# Antibody Fv design against a Nostocaceae acyl carrier protein

The target is an acyl carrier protein from Nostocaceae, a member of the family that holds growing acyl chains during biosynthesis. The site brings together both ends of the sequence shown and the end of an internal helix.

Target sequence: MTQQDIFNTVQAVVAKELANEQQKITLDANLIQDLGADYLDLIAMFQTLEDTFNTKIPHREAKQLVTVQQIVNYINQKVFI

Starting Fv: VH: EVQLQESGPSLVKPSQTLSLTCSVTGDSVTNGFWSWIRKFPGNKLEYMGYISHTGSTYYHPSLKSRISITRDTSKNQYYLQLNSVTTEDTATYYCASLQRPVWGAGTTVTVSS VL: DIVLTQSPATLSVTPGDSVSLSCRASQSINNNLHWYQQKSHESPRLLIKYASQLLSGIPSRFSGSGSGTDFTLSINSVETEDFGMYFCQQSNVSPQTFGGGTKLEIK

Predicted structure:
Amino acid sequence: MTQQDIFNTVQAVVAKELANEQQKITLDANLIQDLGADYLDLIAMFQTLEDTFNTKIPHREAKQLVTVQQIVNYINQKVFI
Amino acid sequence: EVQLQESGPSLVKPSQTLSLTCSVTGDSVTNGFWSWIRKFPGNKLEYMGYISHTGSTYYHPSLKSRISITRDTSKNQYYLQLNSVTTEDTATYYCASLQRPVWGAGTTVTVSS
Amino acid sequence: DIVLTQSPATLSVTPGDSVSLSCRASQSINNNLHWYQQKSHESPRLLIKYASQLLSGIPSRFSGSGSGTDFTLSINSVETEDFGMYFCQQSNVSPQTFGGGTKLEIK
Repeated sequence: MTQQDIFNTVQAVVAKELANEQQKITLDANLIQDLGADYLDLIAMFQTLEDTFNTKIPHREAKQLVTVQQIVNYINQKVFI
Repeated sequence: EVQLQESGPSLVKPSQTLSLTCSVTGDSVTNGFWSWIRKFPGNKLEYMGYISHTGSTYYHPSLKSRISITRDTSKNQYYLQLNSVTTEDTATYYCASLQRPVWGAGTTVTVSS
Repeated sequence: DIVLTQSPATLSVTPGDSVSLSCRASQSINNNLHWYQQKSHESPRLLIKYASQLLSGIPSRFSGSGSGTDFTLSINSVETEDFGMYFCQQSNVSPQTFGGGTKLEIK
């Protein structure tokens, strides 16, 4: 799985879970400030990402992922190919 | 310890289907992403595709019309099928989990009359 | 498709020499560049992922650098067990591609 595939997949999950327009979900988009996520939205979104990519995203590490780019980079490292 | 081992014919005739098996031990084939990669004479490597934990597949665009990657979770195996082979498909075929990482030992397949 | 050009094709050295292997991408791949070693009759072995991250168990004489289009694998003080083929691989966009390889051989 390439970084572009990971971005496309993350973008779809974020759009669905945060009920946002796809065009707002850019790499530099902030989950809270730009996309309006609350605490429960973030829990649901990270749980969906864990299931989609077959990986764990511990809460301590998830808290550090505030932009779409940071999520993509984190998953790219975890799901190496 | 995760181990992968390729098995299948070493000789296939042109126009036939090449079928290879990857046997996985030490982890479930439903856990992670499982790839096929081949190395041509002259040391050229080609990423052929993968099967995911959900059974979803990715195929190299040049192979899309004739490749199939499947799995049998009860046997803990995944498979490569390459239809309508030519002599240009002569290569060493590897199964791999790039995520761990782990590679099989490789199996050499010659396509010849 | 992204073309990865490795140079030189062959590098002849004496054990103890320090060497650098080049991989150049036809377009930016950020840091999504990985280095493999393949010795005769063995499968590829991942050395470095994401340009510079050394895998556990790989000797510290191996290092990687670069981003964008120009990448380097460096080996400080080559050991006899280091001779073989070296490949770069990109995972930035599909299809994933490999370089043509550099053969590291004894002088």

All structures and binding outcomes here are computed predictions, not measurements. Residues are numbered sequentially along each chain, not by an antibody scheme, and binder residues are marked VH or VL. Each step makes one replacement in the reference, the best design so far.

## 1. VH Phe33→Leu

VH Phe33, in CDR-H1, rests against target Met1. The Leu variant's engagement with the target likely fades, so the reference stays. Leu still meets Met1 and also reaches target Ile81, while VH His53 picks up target Phe53. These added contacts do not explain the loss; a flat ring may simply fit here better than a branched chain.

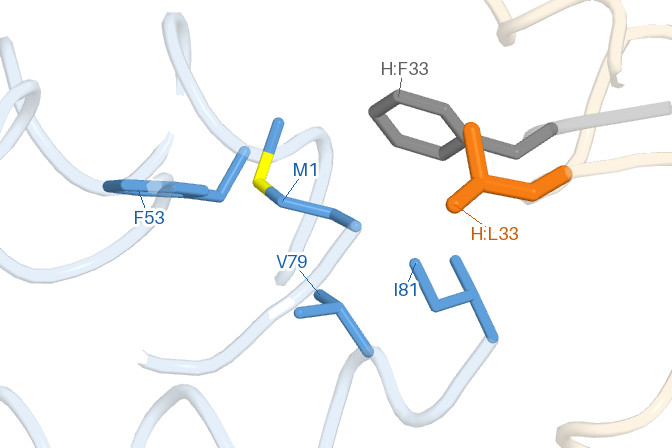
VH Phe33→Leu with target Met1, Phe53, Val79 and Ile81, showing the old side chain in gray, the new one in orange and target residues in blue. Throughout, dashed lines are the polar contacts of just the one model drawn; a bond that most other predictions lack is treated as absent in the text.

## 2. VL Val93→Glu

VL Val93, in CDR-L3, only grazes target Thr2 and Gln4. Predicted binding is sharply diminished by Glu, and the replacement is dropped. The variant has no reliable placement on the target. One possible cause is repulsion from nearby target Asp5.

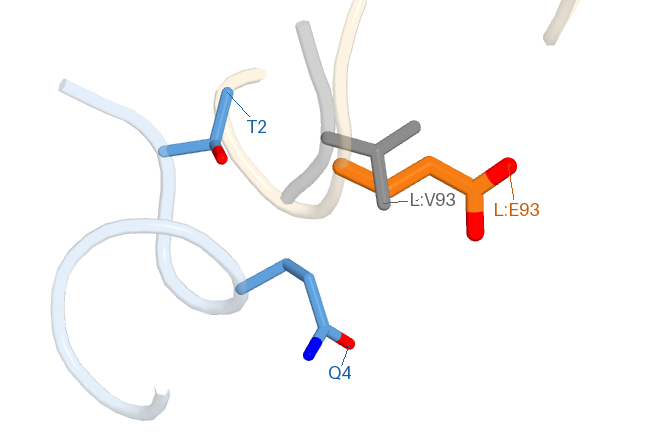
VL Val93→Glu with target Thr2 and Gln4.

## 3. VL Ser94→Arg

VL Ser94, in CDR-L3, hydrogen-bonds to target Asp5. The predicted outcome for Arg is a loss against the reference, which stays.

Arg forms a salt bridge with Asp5, lies against target Met1 and bonds to its backbone, but the Fv shifts. VH Phe33, Tyr50 and His53 find new partners, while VH Asn31, Phe33 and His53 lose their contacts with target Asn54, Met1 and Asp51, respectively. Accommodating the long side chain seems to cost more than the charge pair returns.

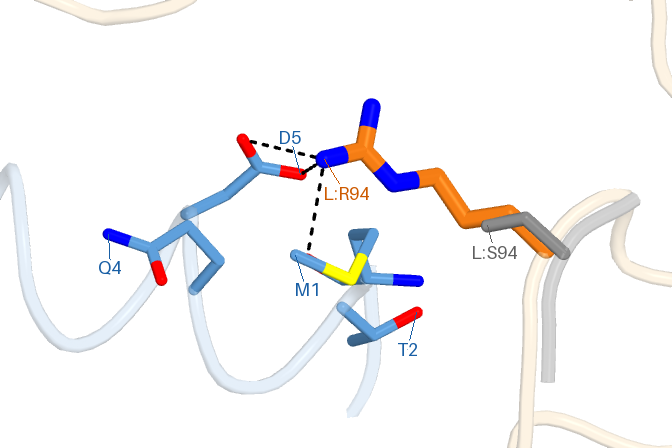
VL Ser94→Arg with target Met1, Thr2, Gln4 and Asp5, the old binder laid onto the new pose.

## 4. VH Tyr50→Trp

VH Tyr50, in CDR-H2, sits against target Met1. With Trp, predicted binding is up, and this variant becomes the reference.

Trp keeps Met1 and extends to target Ile81. VH Leu98 gains contact with target Phe80, although VL Tyr50 loses its bond to the side chain of target Asn76. The larger ring probably gives better cover to the hydrophobic patch where the target's ends meet.

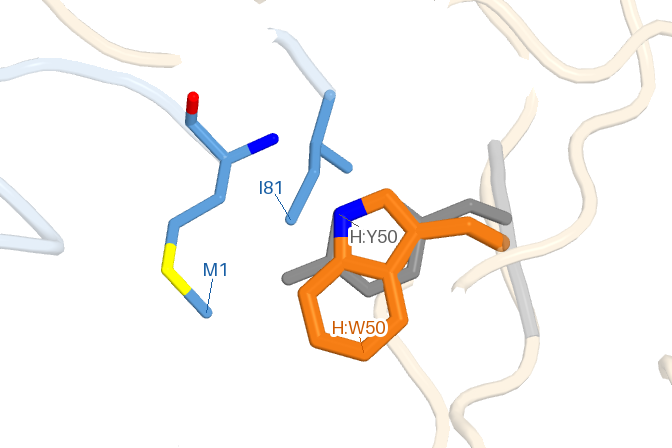
VH Tyr50→Trp with target Met1 and Ile81.

## 5. VH Phe33→Ile

In the new reference, VH Phe33 touches both Met1 and Ile81 of the target. The Ile variant's engagement likely fades a great deal, and Phe is kept.

Ile retains only Ile81. VL Tyr50 gains target Phe80, but VH Trp50 loses Ile81, and the bonds from VH Asn31 to target Asn54 and VL Ser94 to target Asp5 disappear. A shorter, β-branched side chain appears to be a poor substitute for the ring.

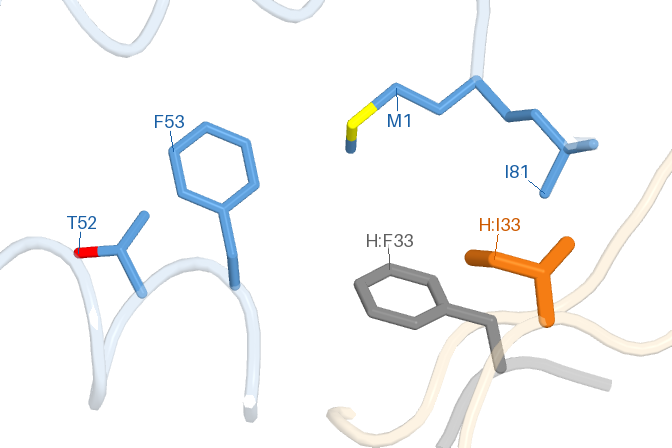
VH Phe33→Ile with target Met1, Thr52, Phe53 and Ile81.

## 6. VH Asn31→His

VH Asn31, in CDR-H1, hydrogen-bonds to target Asn54. Modelled binding is diminished by His, so Asn stays. His makes only glancing contact with Asn54, perhaps because its bulkier ring cannot take up the same bonding geometry.

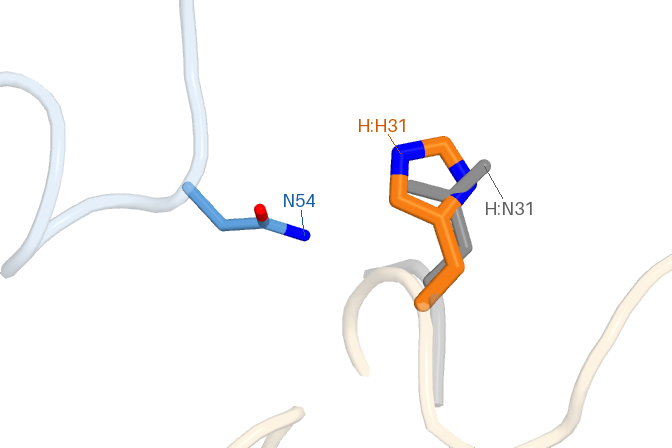
VH Asn31→His with target Asn54.

## 7. VL Gln96→Leu

VL Gln96, in CDR-L3, touches target Thr2 and hydrogen-bonds to the backbone of target Ile81. Leu brings a large predicted loss and is not carried forward. The modelled complex is too uncertain to read contacts from. Leu cannot make that hydrogen bond, which suggests the target's last residue needs a polar partner here.

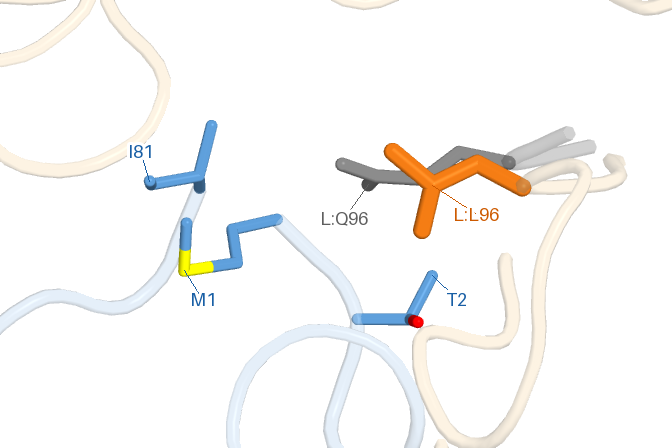
VL Gln96→Leu with target Met1, Thr2 and Ile81.

## 8. VH His53→Leu

VH His53, in CDR-H2, bonds to the backbone of target Asp51 and leans on target Asn54. With Leu, predicted binding is far down, and the reference holds. No dependable binding arrangement emerges. The likely problem is that a hydrocarbon side chain cannot satisfy the exposed backbone at this helix end.

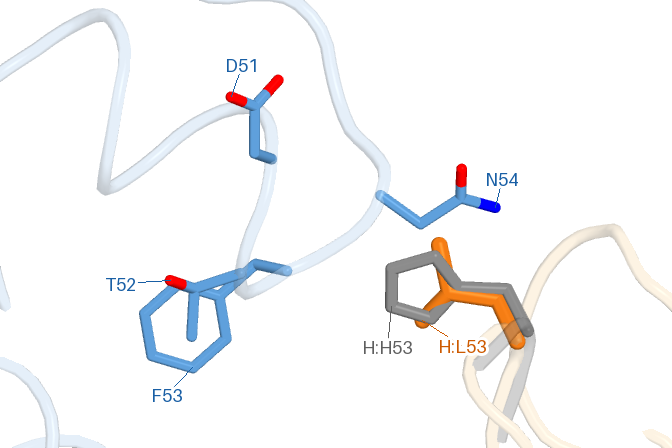
VH His53→Leu with target Asp51, Thr52, Phe53 and Asn54, the variant laid onto the earlier design's pose.

## 9. VL Tyr50→His

VL Tyr50, in CDR-L2, lies against target Asn76 and Gln77 and bonds to the Asn76 backbone. The His variant's engagement likely intensifies, making it the reference, with VH Trp50 carried along.

His preserves all these contacts, and VH Phe33 gains target Phe53. A smaller polar ring may settle more easily against this amide-rich surface, though the local contacts alone do not account for the gain.

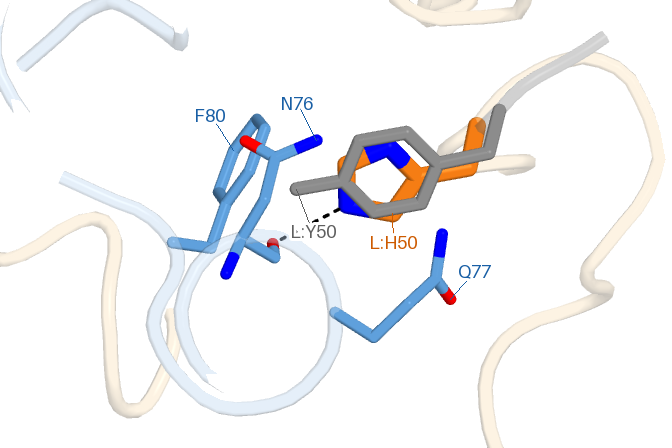
VL Tyr50→His with target Asn76, Gln77 and Phe80.

## 10. VL Asn32→Phe

VL Asn32, in CDR-L1, hydrogen-bonds to target Gln3 and Asn76. Predicted binding is greatly diminished by Phe, so Asn remains. The variant cannot be positioned with any certainty. Phe plausibly crowds these target amides while offering neither a hydrogen bond.

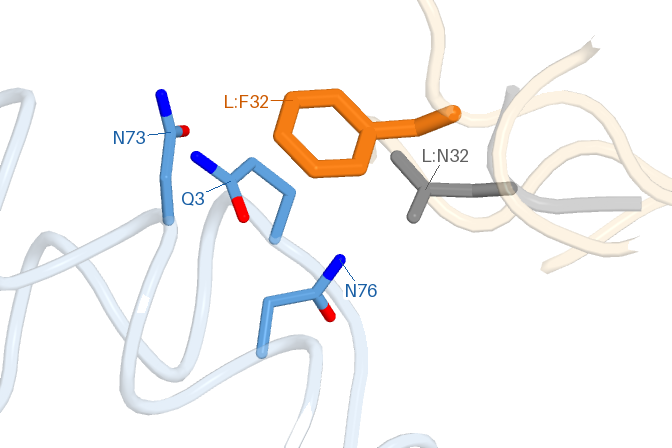
VL Asn32→Phe with target Gln3, Asn73 and Asn76.

## 11. VH Phe33→Leu

VH Phe33 now contacts target Met1, Phe53 and Ile81. Against this reference, the computed outcome for Leu is a large loss, and Phe stays. Leu keeps Met1 and meets target Phe80 but gives up Phe53 and Ile81. The penalty exceeds that in step 1, possibly because the ring now has more contacts to lose.

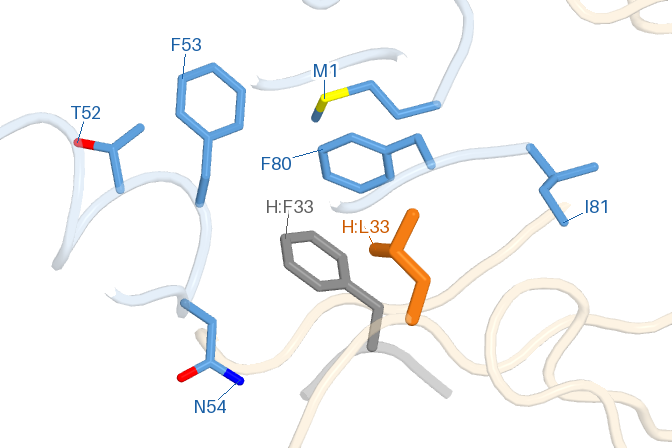
VH Phe33→Leu with target Met1, Thr52, Phe53, Asn54, Phe80 and Ile81.

## 12. VH Leu98→Arg

VH Leu98, in CDR-H3, rests on target Phe80. With Arg, predicted binding is steeply down, and the replacement is set aside. Arg bonds to the backbone of target Ile81 but loses Phe80. The new bond probably cannot repay the lost packing and the cost of putting a charge among hydrophobic side chains.

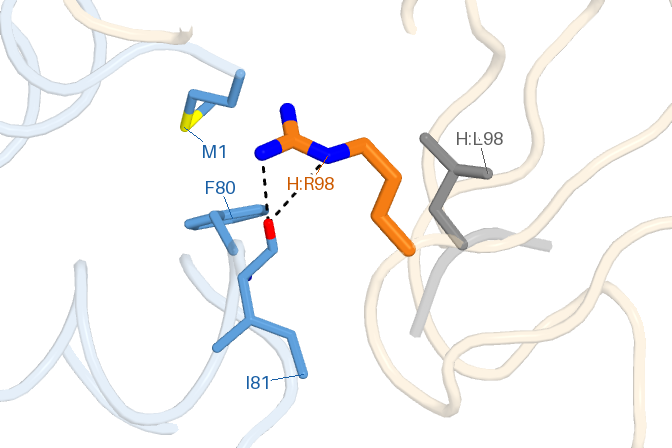
VH Leu98→Arg with target Met1, Phe80 and Ile81.

## 13. VH Phe33→Arg

VH Phe33 still spans target Met1, Phe53 and Ile81. The Arg variant's engagement likely fades severely, leaving the reference unchanged. There is no trustworthy model of its interface. A flexible, charged side chain presumably suits this nonpolar cluster poorly, and together with Leu and Ile the result points to a preference for the aromatic ring.

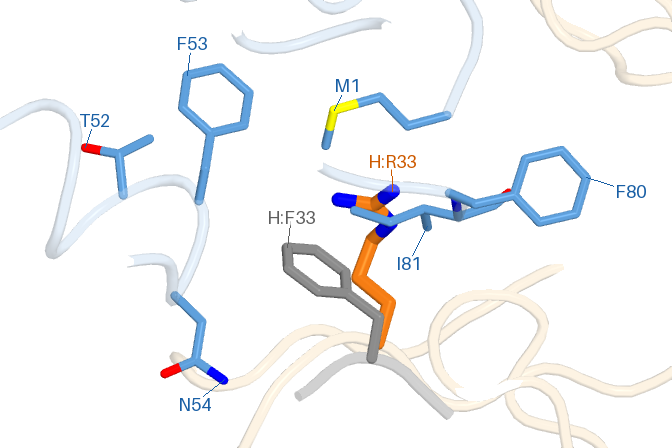
VH Phe33→Arg with target Met1, Thr52, Phe53, Asn54, Phe80 and Ile81, the variant laid onto the earlier design's pose.

## 14. VH His53→Leu

VH His53 retains its bond to the target Asp51 backbone and its contact with target Asn54. Modelled binding is again greatly diminished by Leu, and His is kept.

This time the complex can be interpreted. Leu touches target Thr52 in place of the former partners, and VH Asn31 loses its bond to Asn54. This supports the inference that His53 secures the polar edge of the site.

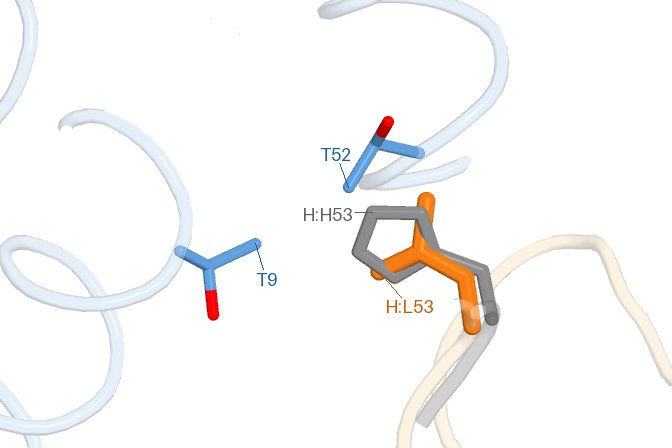
VH His53→Leu with target Thr9 and Thr52, the old binder laid onto the new pose.

## 15. VH Gly32→Gln

VH Gly32, in CDR-H1, just brushes target Asn54. The predicted outcome for Gln is a gain, and it becomes the reference.

Gln is also only marginally in contact with Asn54. VH Asn31 now bonds to Asn54 through its backbone instead of its side chain, and VH Phe33 loses target Phe53. The contacts offer no clear explanation, though replacing flexible Gly may steady the loop.

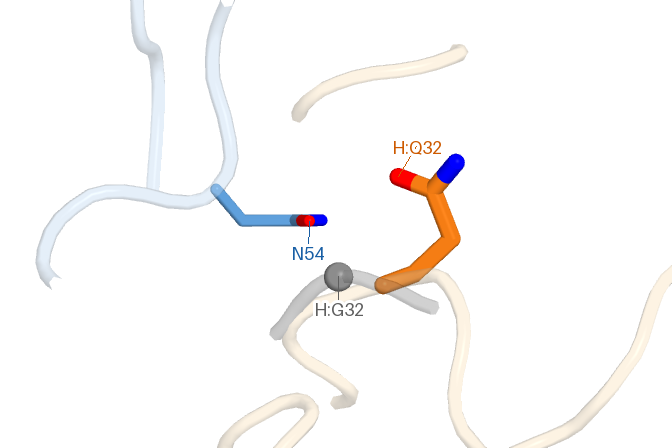
VH Gly32→Gln with target Asn54.

## The resulting design

The best design carries VH Gly32→Gln/Tyr50→Trp and VL Tyr50→His. It is predicted to bind far better than the starting Fv, and its interface is modelled with confidence.

Final Fv: VH: EVQLQESGPSLVKPSQTLSLTCSVTGDSVTNQFWSWIRKFPGNKLEYMGWISHTGSTYYHPSLKSRISITRDTSKNQYYLQLNSVTTEDTATYYCASLQRPVWGAGTTVTVSS VL: DIVLTQSPATLSVTPGDSVSLSCRASQSINNNLHWYQQKSHESPRLLIKHASQLLSGIPSRFSGSGSGTDFTLSINSVETEDFGMYFCQQSNVSPQTFGGGTKLEIK

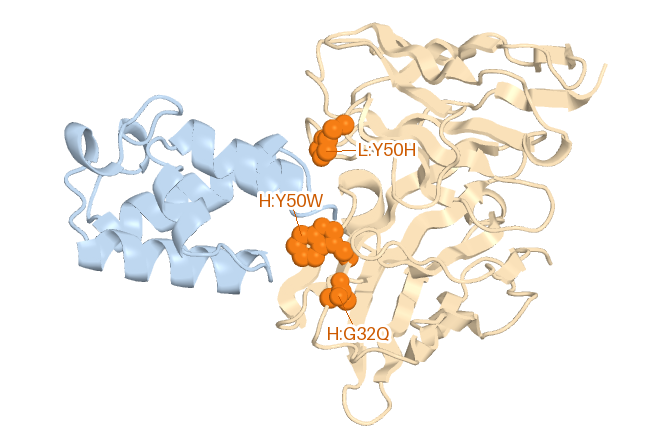
The whole final complex, with the target in pale blue, the binder in pale orange and side chains that differ from the start as orange spheres.

## What the predictions favor

At the hydrophobic center, the predictions favor large aromatics at VH 33 and 50, Phe and Trp, over target Met1 and Ile81. They also favor nonpolar VH Leu98 against target Phe80 and Ile81. VL His34, Leu46 and Lys49 surround Phe80, and VH Gln99 bonds to the neighboring target backbone, but these positions are untested.

Around that center, the preference is for modestly sized polar side chains. VH His53 and Asn31 meet target Asp51 and Asn54, and Gln is favored over Gly at VH 32. VL Asn32 links target Gln3 and Asn76, VL His50 lies on Asn76 and Gln77, VL Ser94 pairs with Asp5, and VL Gln96 holds the Ile81 backbone.

The predictions argue against aliphatic residues at VH 33, Arg at VH 33 or 98, Glu at VL 93, and hydrophobic replacements for the hydrogen-bonding residues at VH 53, VL 32 and VL 96. Even a new salt bridge, as with VL Arg94, is disfavored when it comes with a shift that breaks established contacts.